The target is an HMA domain-containing protein from Bacillaceae: MPHNTLFIKEAHGHDNIQKLESFLMNVPGIERVLVDTDDGEIKVEYDDDQIELQEITTNIESEGFHIEIK

The starting binder is an antibody Fv: VH: EVQLVQSGAEVKKPGESLKISCKGSGYTFTNLIIAWVRQMPGKGLEWMGMINLKSSSARYSPSFQGQVTISADKSITTAYLQWSSLKASDTAMYYCARLKRTRKEYSLYWGQGTLVTVSS VL: DIVMTQTPLSSPVTLGQPASISCRSSQSVLDSQGKNYLSWLQQRPGQPPRLLIYKASNRASGVPDRFSGSGAGTDFTLKISRVEAEDVGVYYCMQDLTAPYTFGGGTKVEIK

Here is the predicted structure of the unmutated complex.
Amino acid sequence: MPHNTLFIKEAHGHDNIQKLESFLMNVPGIERVLVDTDDGEIKVEYDDDQIELQEITTNIESEGFHIEIK
Amino acid sequence: EVQLVQSGAEVKKPGESLKISCKGSGYTFTNLIIAWVRQMPGKGLEWMGMINLKSSSARYSPSFQGQVTISADKSITTAYLQWSSLKASDTAMYYCARLKRTRKEYSLYWGQGTLVTVSS
Amino acid sequence: DIVMTQTPLSSPVTLGQPASISCRSSQSVLDSQGKNYLSWLQQRPGQPPRLLIYKASNRASGVPDRFSGSGAGTDFTLKISRVEAEDVGVYYCMQDLTAPYTFGGGTKVEIK
């Protein structure tokens, strides 16, 4: 099962993290989302038969979040 | 089969408002994002912005921020592009587009285009 | 924003001869997995654009094998091995790594 770690600039504070988790869990093909509240690290598990990583990042950016790719 | 069907051509005067539409029909994909692309007469393609049809969140290219409004009606899988006050420089072809990217499929779907003519 | 620069602006070509189009990005279009998110589009006169090449070198469904893409990072090339009359139109490179997606200025291919 593919997974990737993303760093999101706005992933600070309880409200932004809840918004992001709720949004991502509604994106078809995303199976699990884990957020590290300390540094904005987000691990995303997804079905790559339904969605590709760059499509996930596009969905995140469409919501106004900014991704830092390492 | 998947289609993006856009509203018909418009002839307008400067200062008038306009809202054009892009409706997804047929098969539904996992990708819920519709983009708008402008092509001025004799010019290249310009990505204007995108909207998530489910959340109705829109994001704009810096060149178009504050110039247009992108909106959606998720109940009918439709995206909109809207001007509150048209200028002659808004004369262009406007396309909607949907990019689907999965391990098994890489497809780019385009609407047929909506020609907007603004002249005094 | 990632700026895409295409050359040439116009490519008049004799039927059956090759054409080559260059695209340069202001930043790398590689993702963290080493994939190049560079597409080539064809726009025939009076029509919407269509996808020719994705991820730098993969032909889209239904695209003839006379079209090929190459390159990596910031420098990319589209080649048409033997230009046919139906290839007349404008070709665009597009980066689809990160929004806002951006296009090259276009290259007009025409028969001379």

The target site includes a hydrophobic patch at Phe23 and Val27 and an acid-rich stretch of loop and helix from Asp48 to Gly64. Binder residues are labelled heavy or light, and unlabelled residues are the target's. Numbering is sequential along each chain. All structures and binding changes are computed by a model, not measured. The starting design, which has no reliable pose on the target, serves as the first best design so far.

Round 1. How does heavy p.Thr30Glu + p.Thr102Lys affect binding compared with the starting design?

Result: The variant probably underperforms. Neither design is placed reliably, so contacts cannot explain the effect of these CDR-H1 and CDR-H3 substitutions. Both are dropped.

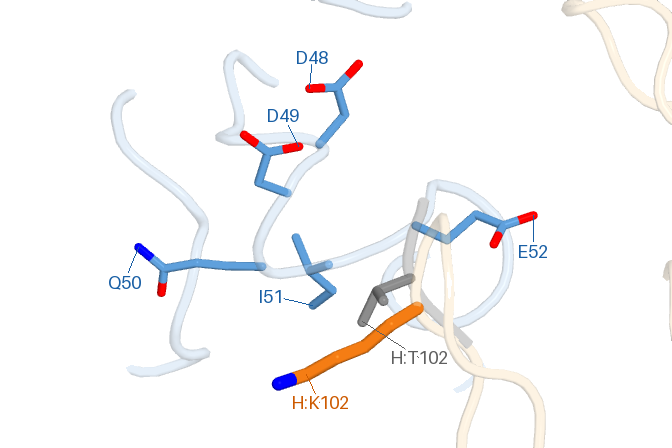
Heavy p.Thr102Lys near target Asp48 to Glu52, with the old side chain gray, the new one orange and target residues blue. Only one of the repeated predictions is pictured each time, with dashes for its possible hydrogen bonds; only those that persist from model to model count as bonds in the text.

Round 2. Which binds more strongly, light p.Asp31Ser or the best design so far?

Result: The best design so far is predicted to be stronger, and it stays. Serine removes a negative charge from CDR-L1, but without a dependable pose the reason for the loss is unknown.

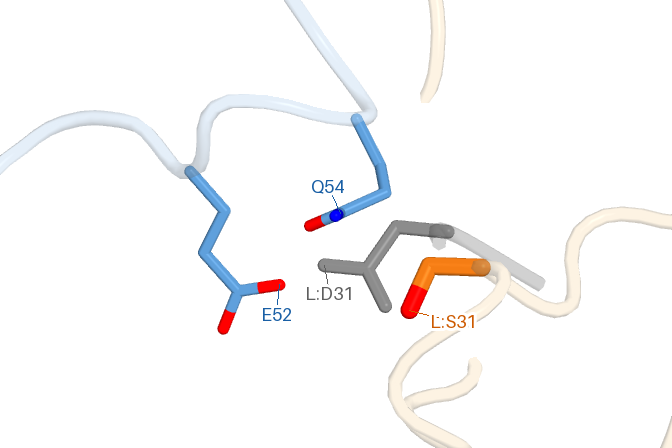
Light p.Asp31Ser near target Glu52 and Gln54, with the old binder overlaid on the new pose.

Round 3. True or false: heavy p.Asn31Ser strengthens binding?

Result: False; predicted binding is essentially unchanged. One small polar side chain replaces another in CDR-H1, and the pose remains uncertain. Asparagine stays.

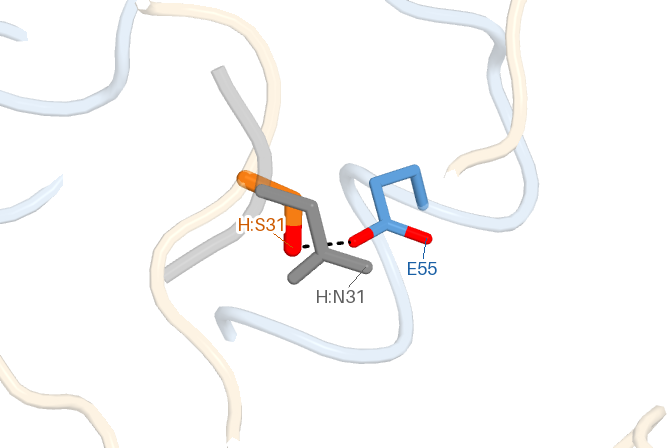
Heavy p.Asn31Ser near target Glu55.

Round 4. Would one expect heavy p.Lys54Leu to bind less well than the best design so far?

Result: No; far better binding is expected. The binder now takes a well-defined pose, with this CDR-H2 leucine against Phe23, Asn26 and Val27. That largely hydrophobic patch probably suits leucine better than lysine, whose charge is costly to bury. The substitution is carried forward.

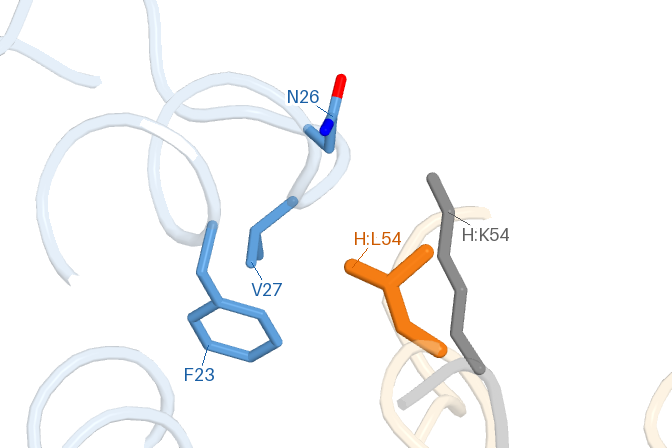
Heavy p.Lys54Leu with target Phe23, Asn26 and Val27.

Round 5. Is light p.Tyr37Arg tolerated without loss of affinity?

Result: Yes, and predicted affinity even improves. The CDR-L1 tyrosine hydrogen-bonds to Glu52 and rests against it and Gln54. Arginine keeps the Gln54 contact and forms a salt bridge with Glu52, plausibly a better match for this acidic surface, although some heavy-chain contacts also shift. It is carried forward.

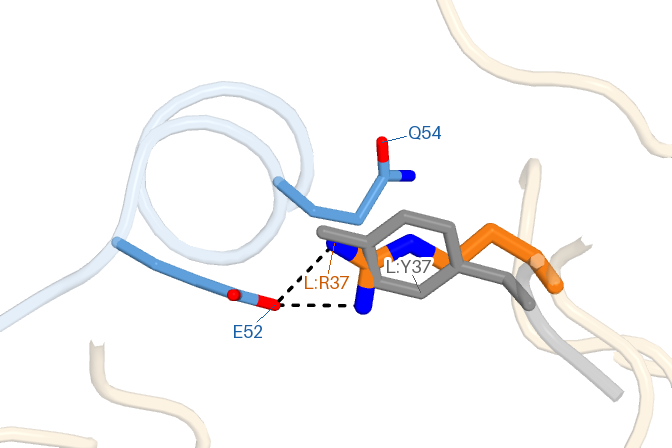
Light p.Tyr37Arg with target Glu52 and Gln54.

Round 6. How does heavy p.Thr102Ser + p.Arg103Ser compare with the best design so far?

Result: It probably underperforms by a wide margin. In CDR-H3, heavy Thr102 lies against Asp49 and Gln50, while heavy Arg103 makes salt bridges to Asp48 and Asp49 and a backbone hydrogen bond to Asp48. With two serines, no reliable pose remains. Lost charge pairing may contribute, but this round cannot separate the substitutions. Neither is kept.

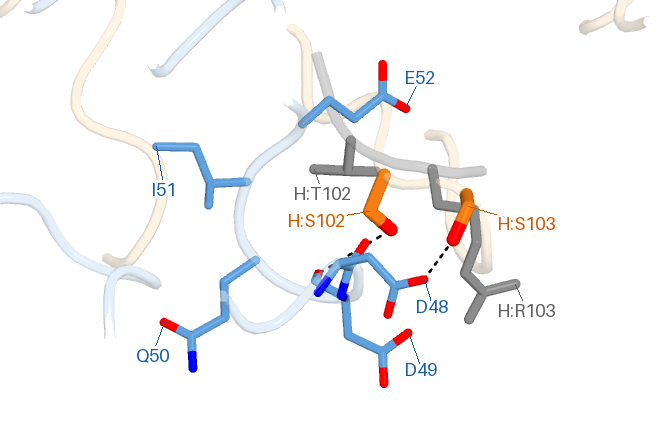
Heavy p.Thr102Ser + p.Arg103Ser near target Asp48 to Glu52.

Round 7. Which binds more strongly, heavy p.Arg101Tyr or the best design so far?

Result: The best design so far is modelled as stronger, and it stays. This CDR-H3 arginine forms a salt bridge with Glu55 and hydrogen-bonds to Thr58. Tyrosine loses both but keeps the backbone hydrogen bond to Glu52. The light Arg37 salt bridge and the light Leu97 hydrogen bond to Gln54 also disappear, suggesting that the rigid ring disturbs its surroundings.

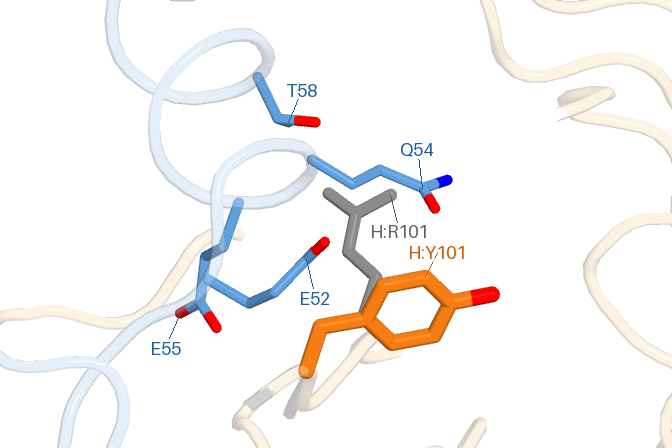
Heavy p.Arg101Tyr with target Glu52, Gln54, Glu55 and Thr58.

Round 8. True or false: heavy p.Thr102His strengthens binding?

Result: False; predicted binding gets much weaker. Histidine retains threonine's contacts with Asp49 and Gln50 and adds a hydrogen bond to the Asp49 backbone. However, heavy Arg101 loses its backbone bond to Glu52, and heavy Arg59 its packing against Ser62 and Gly64. The larger side chain may displace the loop. Threonine stays.

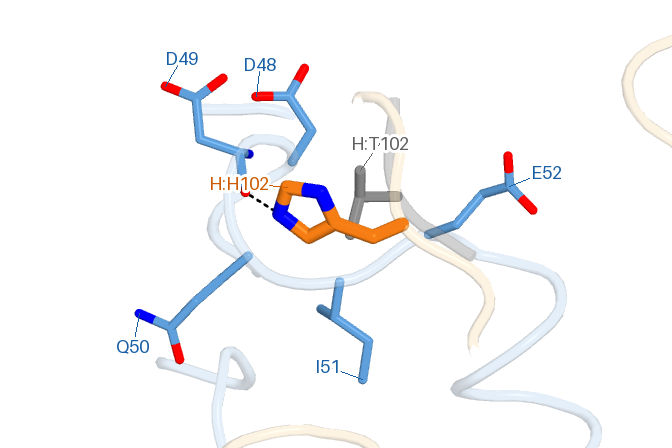
Heavy p.Thr102His near target Asp48 to Glu52.

Round 9. Would one expect light p.Ser32Tyr + p.Arg37Gln to bind less well than the best design so far?

Result: No, comparable binding is expected. In CDR-L1, serine only grazes Leu53, whereas tyrosine lies against Leu6, Leu53 and Ile67 to Ile69 and hydrogen-bonds to the Glu68 backbone. Glutamine keeps the Gln54 contact but gives up the Glu52 salt bridge. A gain may offset a loss, though neither is tested alone. The pair is dropped.

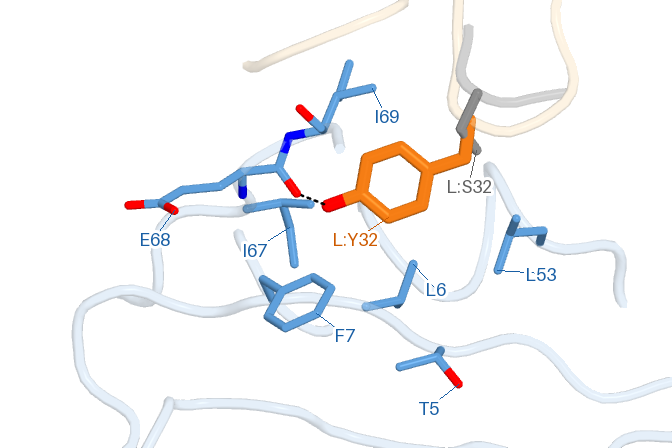
Light p.Ser32Tyr with target Leu6, Leu53 and Ile67 to Ile69.

Round 10. Is heavy p.Leu99Tyr tolerated without loss of affinity?

Result: Yes, with predicted affinity about the same. Either side chain at this CDR-H3 position merely brushes Glu55, which may explain the indifference despite contact shifts elsewhere. Leucine stays.

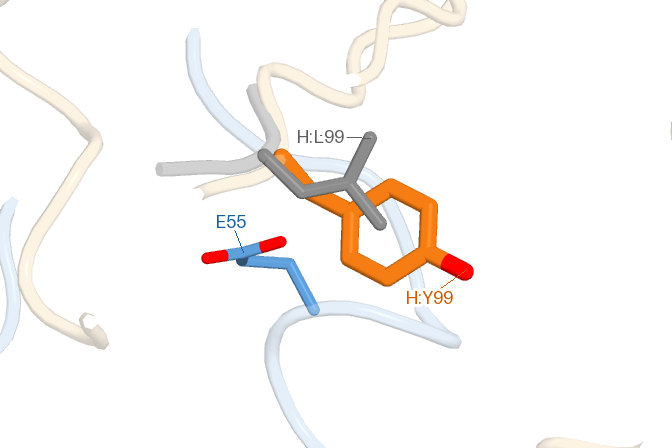
Heavy p.Leu99Tyr near target Glu55.

Round 11. How does heavy p.Arg103His compare with the best design so far?

Result: It probably underperforms badly, and its pose becomes uncertain. Histidine is shorter and mostly uncharged, so it presumably cannot replace arginine's salt bridges to Asp48 and Asp49. Arginine stays.

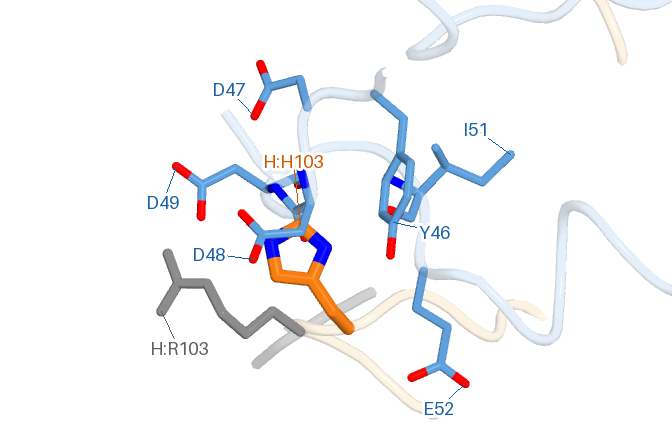
Heavy p.Arg103His near target Asp48 and Asp49, with the variant overlaid on the earlier pose.

Round 12. Which binds more strongly, heavy p.Leu99Arg or the best design so far?

Result: The best design so far is predicted to be stronger, and it stays. Unlike leucine, arginine forms a salt bridge with Glu55 and a hydrogen bond to Thr58, so its own contacts do not explain the loss. Heavy Arg101 already engages both and now loses its Gln54 contact; the neighbouring positive charges may compete.

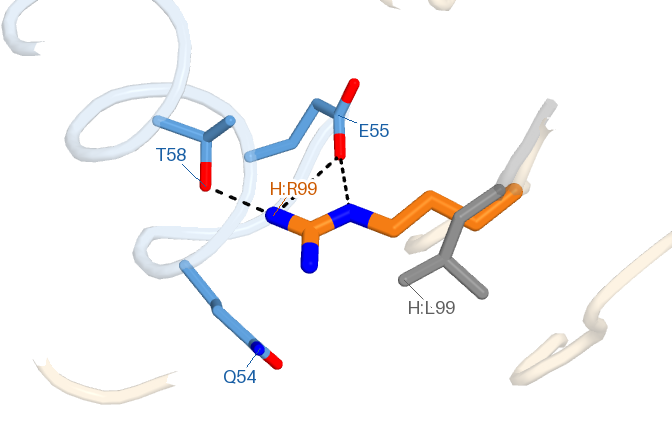
Heavy p.Leu99Arg with target Gln54, Glu55 and Thr58.

Round 13. True or false: heavy p.Thr102Tyr strengthens binding?

Result: False; modelled binding is far weaker. Tyrosine makes no consistent target contact, and heavy Arg103 loses its backbone bond and packing with Asp48. As with histidine, a ring seems too bulky here. Threonine stays.

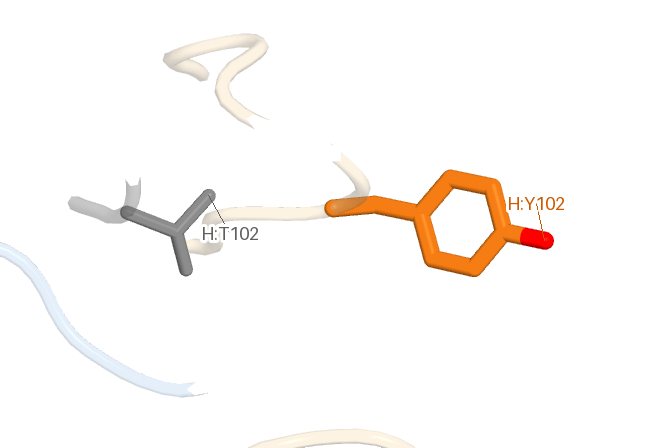
Heavy p.Thr102Tyr, with the old binder overlaid on the new pose and no target residue close enough to draw.

Round 14. Would one expect heavy p.Asn31Tyr + p.Met50Lys to bind less well than the best design so far?

Result: Yes, much weaker binding is expected. Heavy Asn31 hydrogen-bonds to Glu55, and heavy Met50 in CDR-H2 rests on Glu61 and Ser62. The variant cannot be placed reliably. Added bulk, a buried charge or both could be responsible, and the pair is dropped.

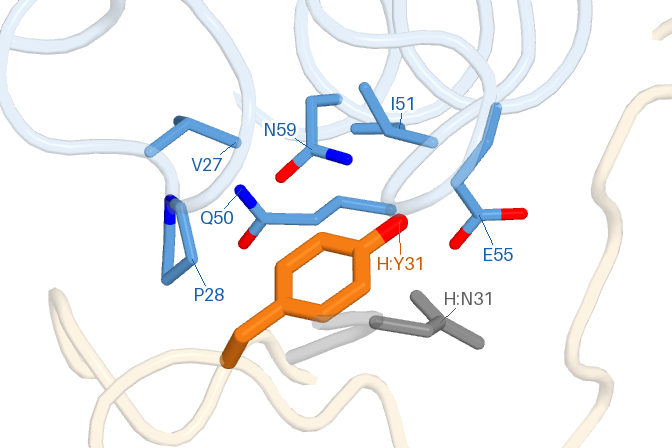
Heavy p.Asn31Tyr near target Val27, Glu55 and Asn59, with the variant overlaid on the earlier pose.

Round 15. Is heavy p.Arg101Val tolerated without loss of affinity?

Result: Yes, computed affinity is about the same. Valine keeps the backbone bond and packing with Glu52, while the Glu55 salt bridge and that of light Arg37 vanish. Tyrosine loses these bridges too, so its poorer showing more likely reflects shape than charge. With no gain from valine, arginine stays.

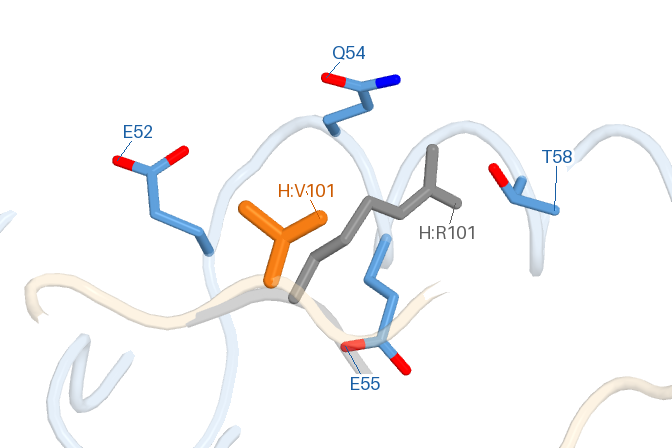
Heavy p.Arg101Val with target Glu52, Gln54, Glu55 and Thr58.

Round 16. How does heavy p.Leu99Val + p.Arg101Leu compare with the best design so far?

Result: It probably underperforms. Heavy Val99 only skims Glu55. Heavy Leu101 keeps the backbone bond to Glu52 but, like tyrosine and unlike valine at that position, no longer packs against it. That may matter, though either substitution could cause the loss. Neither is kept.

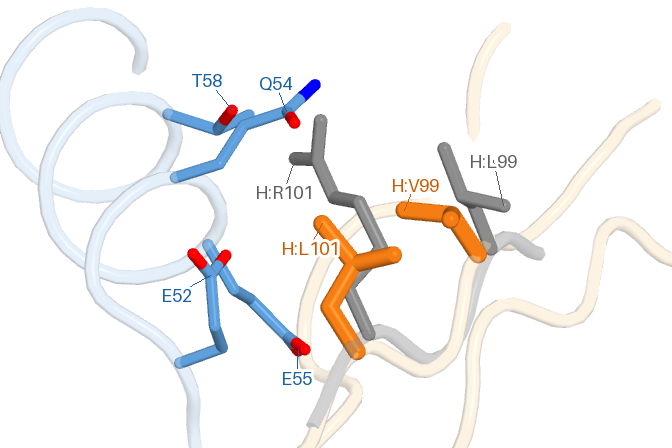
Heavy p.Leu99Val + p.Arg101Leu with target Glu52, Gln54, Glu55 and Thr58.

Round 17. Which binds more strongly, light p.Ser32Ile + p.Tyr101Gln or the best design so far?

Result: The variant is predicted to be stronger. Isoleucine settles against Leu53, which serine hardly reaches. In CDR-L3, glutamine loses tyrosine's hydrogen bond to Thr58 and finds no steady partner, while light Thr98 loses its bond to Glu61. Hydrophobic packing may outweigh those losses, but neither substitution is isolated. Both are carried forward.

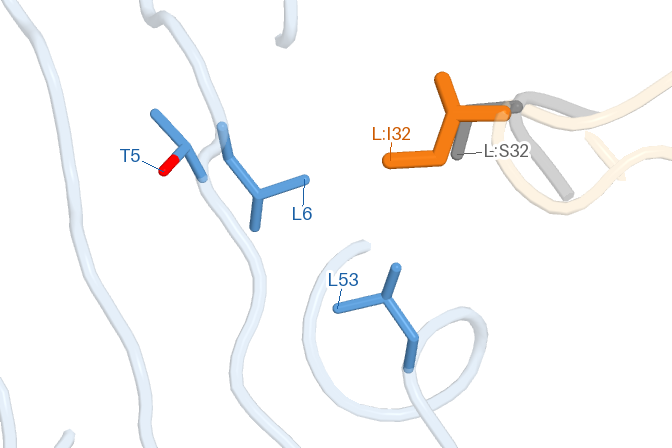
Light p.Ser32Ile with target Thr5, Leu6 and Leu53.

The overall best design, predicted to bind far better than the start, combines heavy p.Lys54Leu with light p.Ser32Ile + p.Tyr37Arg + p.Tyr101Gln: VH: EVQLVQSGAEVKKPGESLKISCKGSGYTFTNLIIAWVRQMPGKGLEWMGMINLLSSSARYSPSFQGQVTISADKSITTAYLQWSSLKASDTAMYYCARLKRTRKEYSLYWGQGTLVTVSS VL: DIVMTQTPLSSPVTLGQPASISCRSSQSVLDIQGKNRLSWLQQRPGQPPRLLIYKASNRASGVPDRFSGSGAGTDFTLKISRVEAEDVGVYYCMQDLTAPQTFGGGTKVEIK

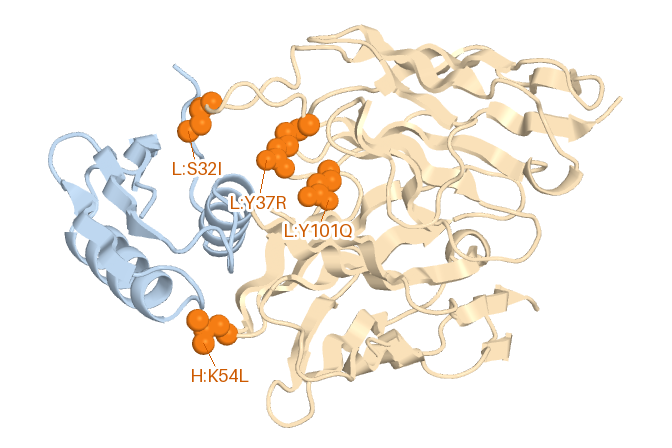
The whole final complex, with the target pale blue, the binder pale orange and side chains that differ from the start as orange spheres.

Against this target, the predictions favor a hydrophobic side chain such as leucine at heavy 54, facing Phe23 and Val27. Along the acidic loop, they favor compact threonine at heavy 102 and arginine at heavy 103, paired with Asp48 and Asp49. Heavy 101 accepts arginine or valine, both of which pack against Glu52 and bond to its backbone. Arginine is preferred to tyrosine at light 37, also beside Glu52. Isoleucine at light 32, against Leu53, is favored in combination with glutamine at light 101.

The predictions argue against lysine at heavy 54, rings at heavy 102, histidine at heavy 103, tyrosine at heavy 101, and tyrosine at heavy 31 together with lysine at heavy 50. They also disfavor arginine at heavy 99: even on an acidic surface, an extra salt bridge need not improve predicted binding.